The target is a type II toxin-antitoxin system PemK/MazF family toxin from Flavobacteriales, and the binder is a nanobody.

Target sequence: MAFNRGDIIEIVFELPYNESSKPHPVIIISNDDVYEQDGLYICVMITHMKSKDQYTFEITDEMLVKQGDGEFSQARCHLITNVSDEDIITNGNRNSMKLNFIERLVTHIETVALR

Starting binder sequence: QVQLVESGGGLVQAGGSLRLSCAVSGRSDSIAIYGWFRQAPGKEREFVAGIIVALGETYVADSAKGRFTISRDNAKNSVYLQMDSLKPEDTALYYCAAKRSFSIRRRSPGNSFDYWGQGTQVTVSS

This is the structural model for those sequences.
Amino acid sequence: MAFNRGDIIEIVFELPYNESSKPHPVIIISNDDVYEQDGLYICVMITHMKSKDQYTFEITDEMLVKQGDGEFSQARCHLITNVSDEDIITNGNRNSMKLNFIERLVTHIETVALR
Amino acid sequence: QVQLVESGGGLVQAGGSLRLSCAVSGRSDSIAIYGWFRQAPGKEREFVAGIIVALGETYVADSAKGRFTISRDNAKNSVYLQMDSLKPEDTALYYCAAKRSFSIRRRSPGNSFDYWGQGTQVTVSS
Repeated sequence: MAFNRGDIIEIVFELPYNESSKPHPVIIISNDDVYEQDGLYICVMITHMKSKDQYTFEITDEMLVKQGDGEFSQARCHLITNVSDEDIITNGNRNSMKLNFIERLVTHIETVALR
Repeated sequence: QVQLVESGGGLVQAGGSLRLSCAVSGRSDSIAIYGWFRQAPGKEREFVAGIIVALGETYVADSAKGRFTISRDNAKNSVYLQMDSLKPEDTALYYCAAKRSFSIRRRSPGNSFDYWGQGTQVTVSS
């Protein structure tokens, strides 16, 4: 298992308009048991989008382990997907979110999308 | 239930610019993707640019990359196509289109859009 909960990684994102794909950042929210069971991560899409709605979890530089070239504005808490190792672009993680903020992110997901 | 009305087309010299607008009415809060397509006479309709509403993610087809930009103004319920450095090959009828849903993890080749405007003509003279 190369990545941990809170890691911000890039995945191959297949565009819905044509056969093209591009890198897209996601944050890992699943625990180790999910990967140990089925070899996948549960991830939330993140974006530079500035406009906010109920699904927004704002990302600030203080939340991140590496000092900010923070191109991220928010996690999109209703956009959740599974990701396997083959989906991941292998240049390592771009950054990581500190664990106390991951707990806040997960709480927001539960509140706006799962409850 | 969603209506799309394009405007902003016209005649322009090569190297010039135009901004197309797509006024969106009806239940626009149910739309996941907006796109611009174009069709020249005798040719197939082709994808030009798209935006995923929930992500703000945009994509421009290779033929227009670096020259065209898609954007969205939620407050005005409008989608735009800024076209710069226009070429005679850009001459076409330009359509705004909308799709109700997308899938994050599934390739969807040939995803059909659910709603289409009537189109606005763009003519680029040499």

Every structure and every effect described here is computed by a model, not measured, so each is likely but unverified. Residues are numbered sequentially along each chain.

Trial 1: L55Y/N111V

Problem. The starting design is the reference. L55, in CDR2 (one of the binder's three recognition loops), packs against the target's F13, H24, M45 and L79, and its backbone hydrogen-bonds to T47. N111, in CDR3, has no steady target contact. What happens when they become tyrosine and valine?

Solution. The predicted effect is strongly negative, and the reference stays. The model finds no reliable placement for either new side chain. Tyrosine is bulkier and more polar than leucine, which may suit this largely apolar site poorly, but the trial cannot separate the two swaps.

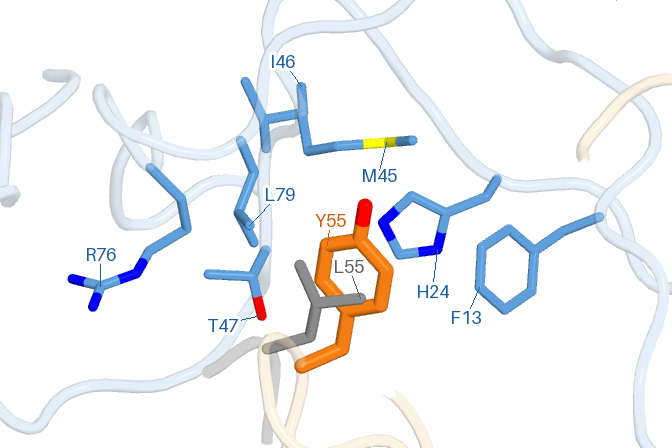
Close-up of L55Y, with the old side chain gray, the new one orange and the target's residues, including F13, M45, T47 and L79, blue. The close-ups each come from a single predicted structure, whose polar contacts are dashed; the text counts only contacts that most of the models share.

Trial 2: S108V

Problem. The reference is still the starting design. Its S108, in CDR3, only grazes the target's P16. Does an apolar valine do more here?

Solution. The predicted effect is neutral: the variant ranks about level with the reference, which is kept. V108 packs on the target's P16 and Y17, and the binder's F37 also gains Y17. Meanwhile I33 loses its contact with Y17, and Y59 loses a hydrogen bond to S20. The likely reading is that gains and losses roughly cancel.

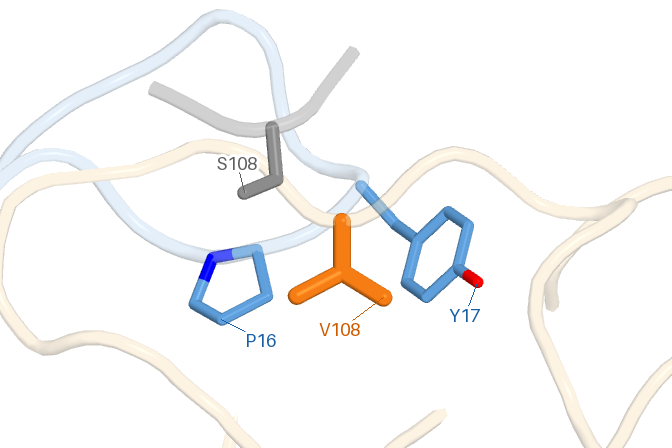
Close-up of S108V near the target's P16 and Y17, with the old binder laid onto the new pose.

Trial 3: I33R

Problem. In the unchanged reference, I33 of CDR1 packs on the target's P16 and Y17. What if this apolar side chain becomes a long, charged one?

Solution. I33R is a far poorer predicted binder, and the reference stands. R33 has no dependable position in the model, so its contacts cannot be read. A plausible reason is that a positive charge is a poor substitute for an apolar side chain against proline and tyrosine.

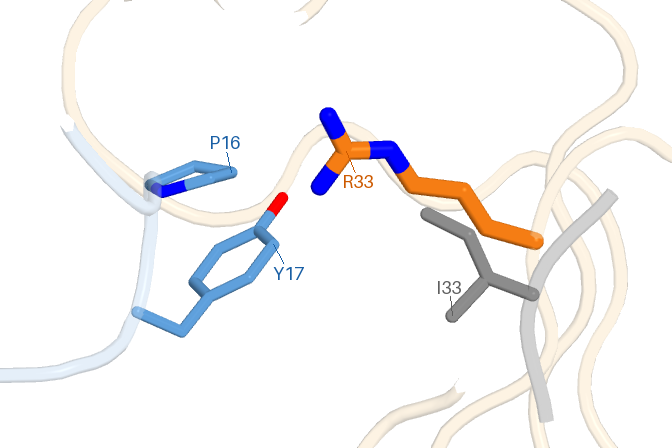
Close-up of I33R, with the target's P16 and Y17.

Trial 4: G50W

Problem. G50, in CDR2 of the same reference, has no side chain, but its backbone hydrogen-bonds to the target's Y17. Can tryptophan, the largest side chain, add useful contact?

Solution. The predicted effect is negative, and the swap is dropped. W50 does pack on the target's L15 and P16, and the binder's F37 and Y59 pick up Y17 and K22. But the backbone bond to Y17 disappears, I33 loses both P16 and Y17, and I52 loses P16. Tryptophan's bulk probably displaces neighbors that were already well used.

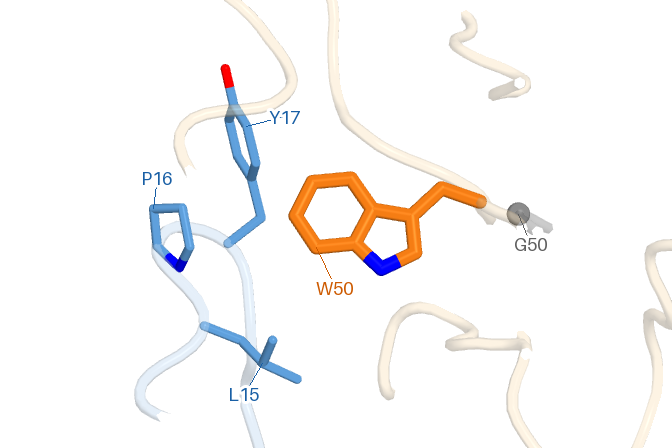
Close-up of G50W, with the target's L15, P16 and Y17.

Trial 5: L55Y/Y59R

Problem. The reference is unchanged, with L55 packed on F13, H24, M45 and L79 and its backbone bonded to T47. Y59, also in CDR2, packs on the target's L15, Y17 and S20 and hydrogen-bonds to S20. How does the design fare with tyrosine at 55 and arginine at 59?

Solution. The pair makes a much poorer predicted binder, so the reference remains. Neither new side chain is placed with confidence. Arginine lacks the aromatic ring that Y59 lays against the target, which may contribute, but the share of each swap is unknown.

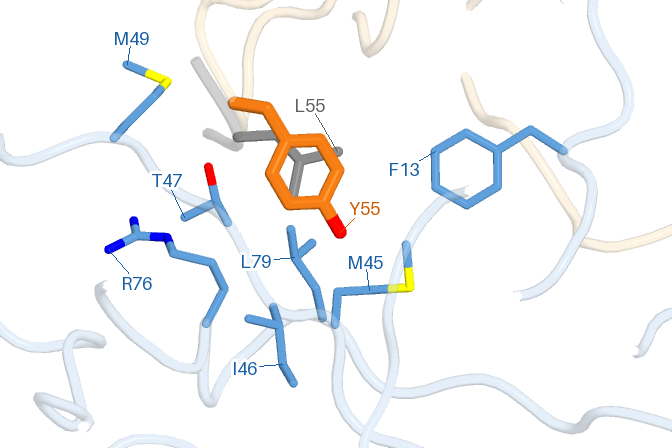
Close-up of L55Y, with target residues including F13, M45, T47 and L79.

Trial 6: F113A

Problem. F113, in CDR3 of the starting design, makes only marginal contact with the target's Y17. What follows if this large aromatic side chain is cut back to alanine?

Solution. The predicted effect is positive, and F113A is carried into a new reference. A113 itself still has only marginal contact with Y17; the differences lie elsewhere. The binder's F37 now packs on Y17. Y59 gives up Y17 and its bond to S20, but packs on P16 and hydrogen-bonds to that residue's backbone. A smaller side chain at 113 may let its neighbors settle differently.

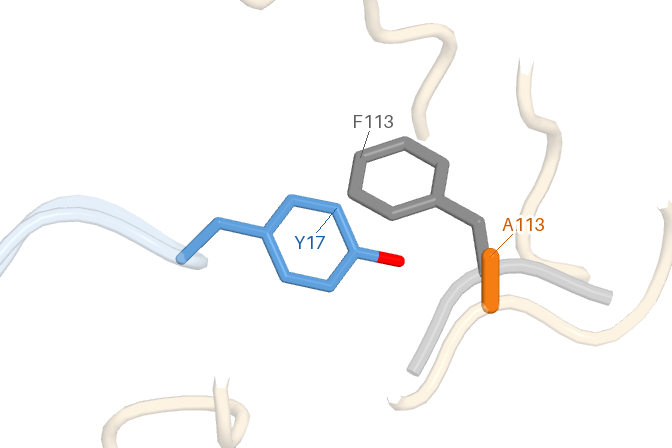
Close-up of F113A beside the target's Y17.

Trial 7: A113Y

Problem. The reference now carries A113, which lightly touches the target's Y17. Would another aromatic residue, tyrosine, serve at this position?

Solution. A113Y is a poorer predicted binder, and alanine stays. Y113 touches Y17 no more than alanine did. The binder's E57 gains packing on H24, but I33 and K99 both lose Y17, and Y59 loses its hydrogen bond to the backbone of P16. The likely inference is that bulk at 113 disturbs surrounding contacts without earning any of its own.

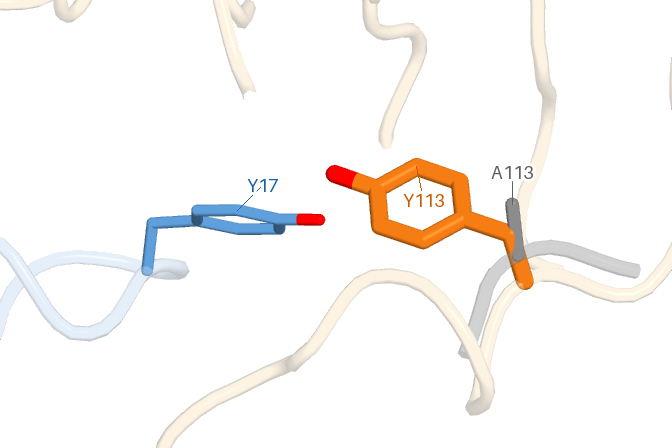
Close-up of A113Y beside the target's Y17.

Trial 8: Y59L

Problem. In the F113A reference, Y59 packs on the target's L15, P16 and N18 and hydrogen-bonds to the backbone of P16. Is an apolar leucine enough here?

Solution. The predicted effect is negative, so Y59 is retained. L59 keeps L15 and P16 but loses N18 and the hydrogen bond, which leucine's side chain cannot make. Elsewhere, the backbone of S112 gains a bond to Y17, while K99 loses Y17 and R105 loses T81. The missing polar group is a likely part of the cost.

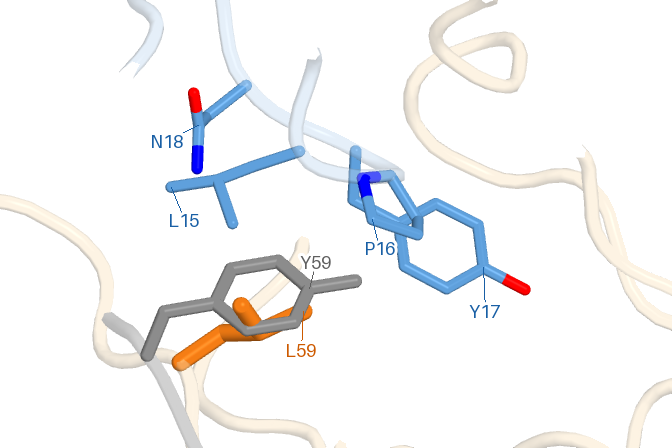
Close-up of Y59L, with the target's L15, P16, Y17 and N18.

Trial 9: E57L/S108M

Problem. In the same reference, E57 of CDR2 packs on the target's K22 and forms a salt bridge with it. S108 packs on P16 and Y17 and shares a backbone-to-backbone hydrogen bond with Y17. What if both become apolar, as leucine and methionine?

Solution. This is a better predicted binder, and both swaps join the reference. L57 now packs on the target's F13, and M108 packs on Y17. The K22 salt bridge is gone, K99 loses Y17, and R107 loses its packing on E14. Apolar contact may more than repay the lost charge pairing, though the trial cannot say which swap helps.

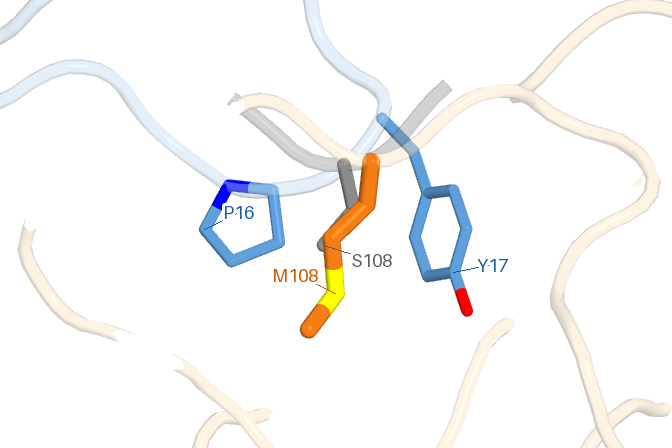
Close-up of S108M, with the target's P16 and Y17.

Trial 10: T58L/F102W

Problem. The reference now holds A113, L57 and M108. T58, in CDR2, grazes the target's K22, while F102, in CDR3, packs on L79. What do leucine at 58 and tryptophan at 102 bring?

Solution. The predicted effect is positive, and both swaps are carried forward. L58 has no steady target contact. W102 holds L79 and adds F13, perhaps because its larger aromatic surface reaches further. The visible gain is therefore at 102, but the two swaps were not tested apart.

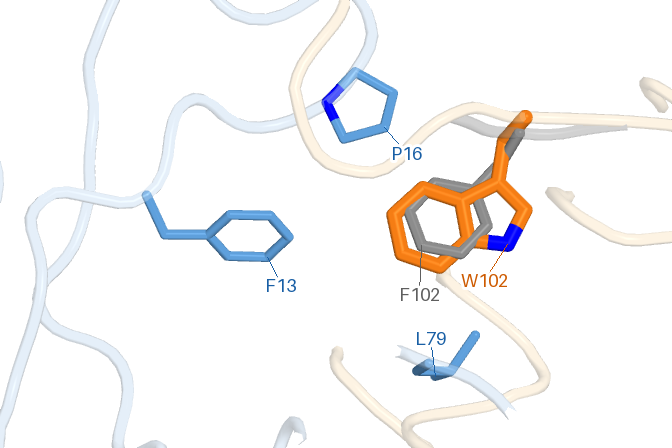
Close-up of F102W, with the target's F13, P16 and L79.

Trial 11: L55T/Y59R

Problem. In the updated reference, L55 packs on the target's F13, M45, T47 and L79, with its backbone bonded to T47. Y59 packs on L15, P16 and N18 and hydrogen-bonds to the backbone of P16. How does the design respond to threonine at 55 and arginine at 59?

Solution. The pair is a far poorer predicted binder, and the reference is kept. The model settles on no trustworthy position for either residue. Threonine is smaller and more polar than leucine, so it probably fills the apolar site less well, but arginine may be equally to blame.

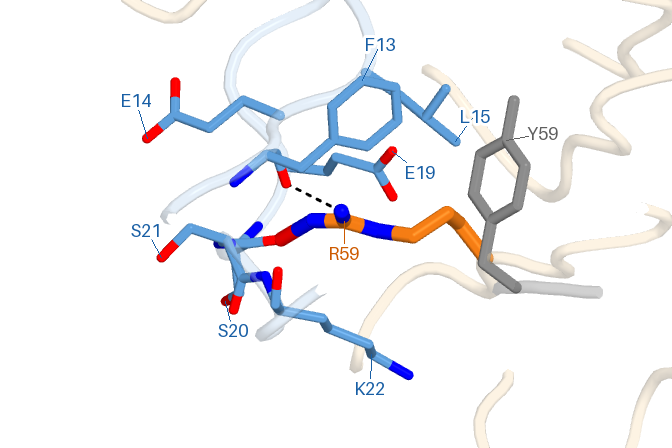
Close-up of Y59R, with target residues including L15, E19, S20 and K22.

Trial 12: I104R/R105N

Problem. Two neighbors in CDR3 of the reference change together. I104 packs on the target's M45, L79 and T81; R105 packs on T81 and forms a salt bridge with D87. Can arginine at 104 and asparagine at 105 do the same work?

Solution. The predicted effect is negative, and neither swap is kept. R104 takes over the salt bridge with D87, hydrogen-bonds to T81 and to the backbone of N82, and packs on F13 and T81. N105 scarcely meets N82. W102 loses L79, and R107 loses a bond to the backbone of N18. The new polar contacts probably do not repay the apolar ones lost at M45 and L79.

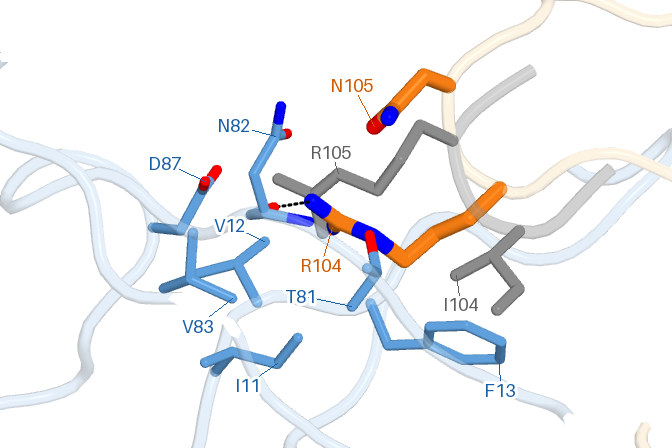
Close-up of I104R/R105N, with target residues including F13, T81, N82 and D87.

Trial 13: V53L/L55Y

Problem. V53, in CDR2 of the reference, just brushes the target's M49. L55 packs on F13, M45, T47 and L79, and its backbone bonds to T47. What do leucine at 53 and tyrosine at 55 do together?

Solution. The predicted effect is strongly negative, and the reference stands. Yet Y55 is placed this time: it keeps all of L55's contacts, adds I46, and hydrogen-bonds to H24 and to the backbone of I46. L53 still only brushes M49. L57 trades F13 for L15, A54 gains L79, and the binder's D62 comes near the like-charged E19. These contacts do not explain so large a drop.

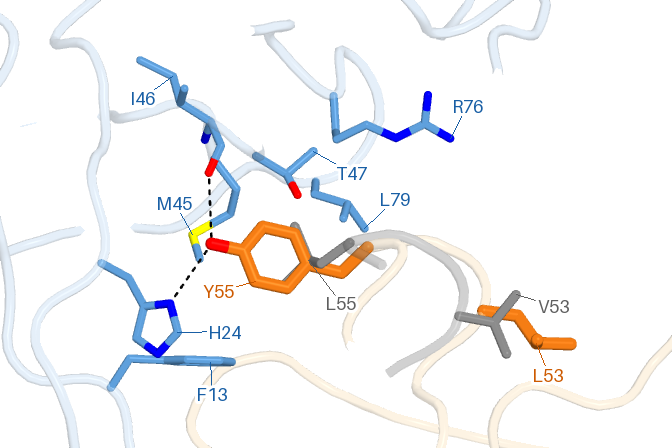
Close-up of V53L/L55Y, with target residues including F13, H24, M45, I46 and L79.

Trial 14: L57F/R107F

Problem. In the reference, L57 packs on the target's F13. R107, in CDR3, packs on E14, forms a salt bridge with it and hydrogen-bonds to the backbone of N18. What if both become phenylalanine?

Solution. The double swap is a far poorer predicted binder and is set aside. Neither phenylalanine has a dependable position, so the contacts offer no explanation, and the trial cannot show which swap matters more.

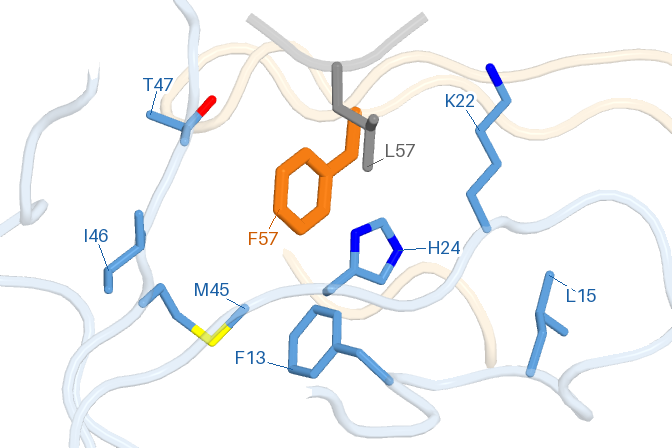
Close-up of L57F, with target residues including F13, L15, K22 and H24.

Trial 15: L57V/S112N

Problem. L57 of the reference packs on the target's F13, and S112, in CDR3, lightly touches Y17. What is the effect of a shorter valine at 57 and asparagine at 112?

Solution. The predicted effect is neutral, so the reference is unchanged. V57 loses F13 and only skims L15, K22 and H24. In return, the backbones of N112 and M108 each gain a hydrogen bond with Y17, and that of V60 gains one to N18. These bonds may offset the weaker packing.

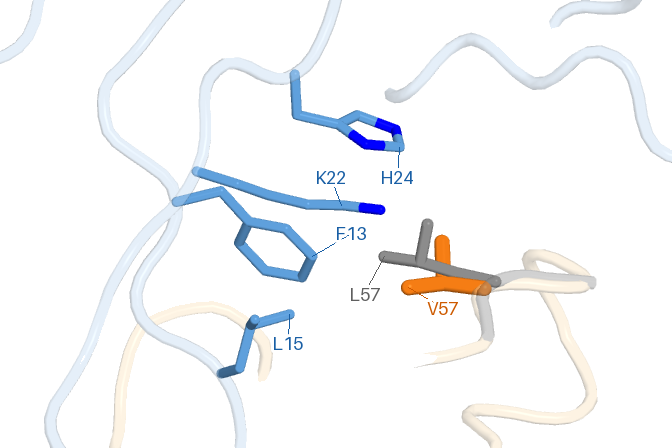
Close-up of L57V, with the target's F13, L15, K22 and H24.

Trial 16: R107Y

Problem. R107 of the reference packs on and salt-bridges the target's E14, and it hydrogen-bonds to the backbone of N18. How much is lost when tyrosine replaces it?

Solution. Little, it seems: the variant is predicted to be about as good as the reference, which is retained. Y107 makes no steady target contact. The arginine's interactions therefore seem to add little net benefit in the model, though the contacts do not show why.

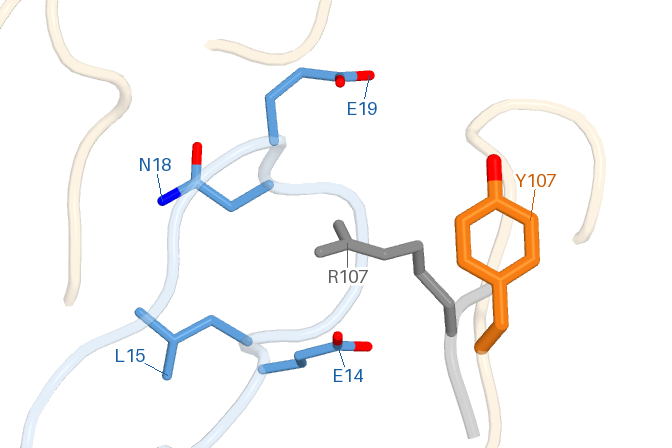
Close-up of R107Y, with the target's E14, L15, N18 and E19.

Trial 17: L55I/Y59W

Problem. The reference has L55 against F13, M45, T47 and L79, with a backbone bond to T47, and Y59 against L15, P16 and N18, with a hydrogen bond to the backbone of P16. Do the close relatives isoleucine and tryptophan preserve this?

Solution. Not fully: the predicted effect is negative, and the reference holds. I55 keeps F13, M45 and the backbone bond but loses packing on T47 and L79. W59 packs on L15, P16 and E19 without the hydrogen bond to P16. L57 gains L15. The lost contacts are a likely cause, but the blame cannot be divided.

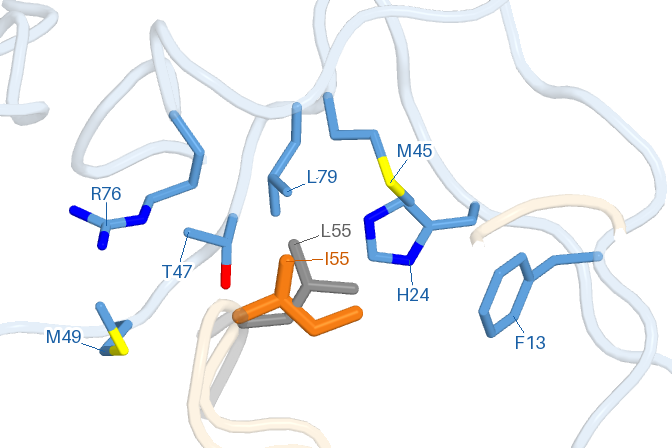
Close-up of L55I, with target residues including F13, M45, T47 and L79.

What the predictions favor

The best design overall is the last reference, carrying E57L/T58L/F102W/S108M/F113A. It is a far better predicted binder than the starting design.

Final binder sequence: QVQLVESGGGLVQAGGSLRLSCAVSGRSDSIAIYGWFRQAPGKEREFVAGIIVALGLLYVADSAKGRFTISRDNAKNSVYLQMDSLKPEDTALYYCAAKRSWSIRRRMPGNSADYWGQGTQVTVSS

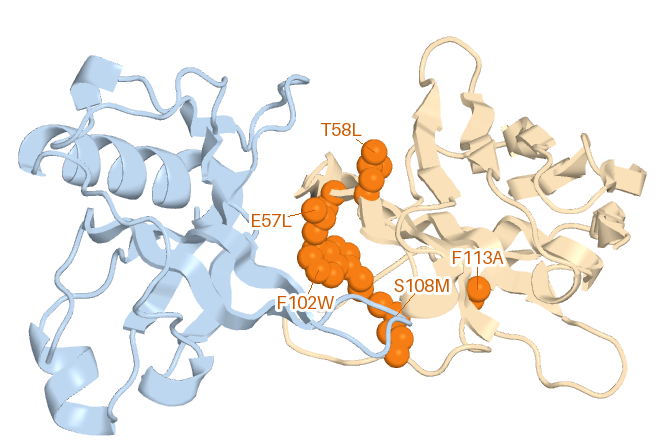
The whole final complex, with the target pale blue, the binder pale orange and the side chains that differ from the start shown as orange spheres.

The predictions favor a binder that covers the target's apolar and aromatic surface, chiefly F13, P16, Y17, M45 and L79. Leucine is favored at 55: tyrosine, threonine and isoleucine all came with losses, though always alongside another swap. Position 59 wants tyrosine, which pairs an aromatic ring with a hydrogen bond; leucine alone does worse there. Position 33 wants an apolar side chain, not arginine.

Size matters too. Position 50 is best left as glycine, and 113 favors alanine over phenylalanine or tyrosine. Tryptophan at 102, leucine at 57 and methionine at 108 belong to improved pairs, so their separate value is likely but unproven. Isoleucine at 104 and arginine at 105, facing D87, are best kept together, since only their joint replacement was tried.

Not every charged contact earns its place. The salt bridge to K22 was given up within an improved pair, and the one to E14 could be lost with little predicted change. The main things to avoid are charge at 33, bulk at 50 or 113, and changes to L55.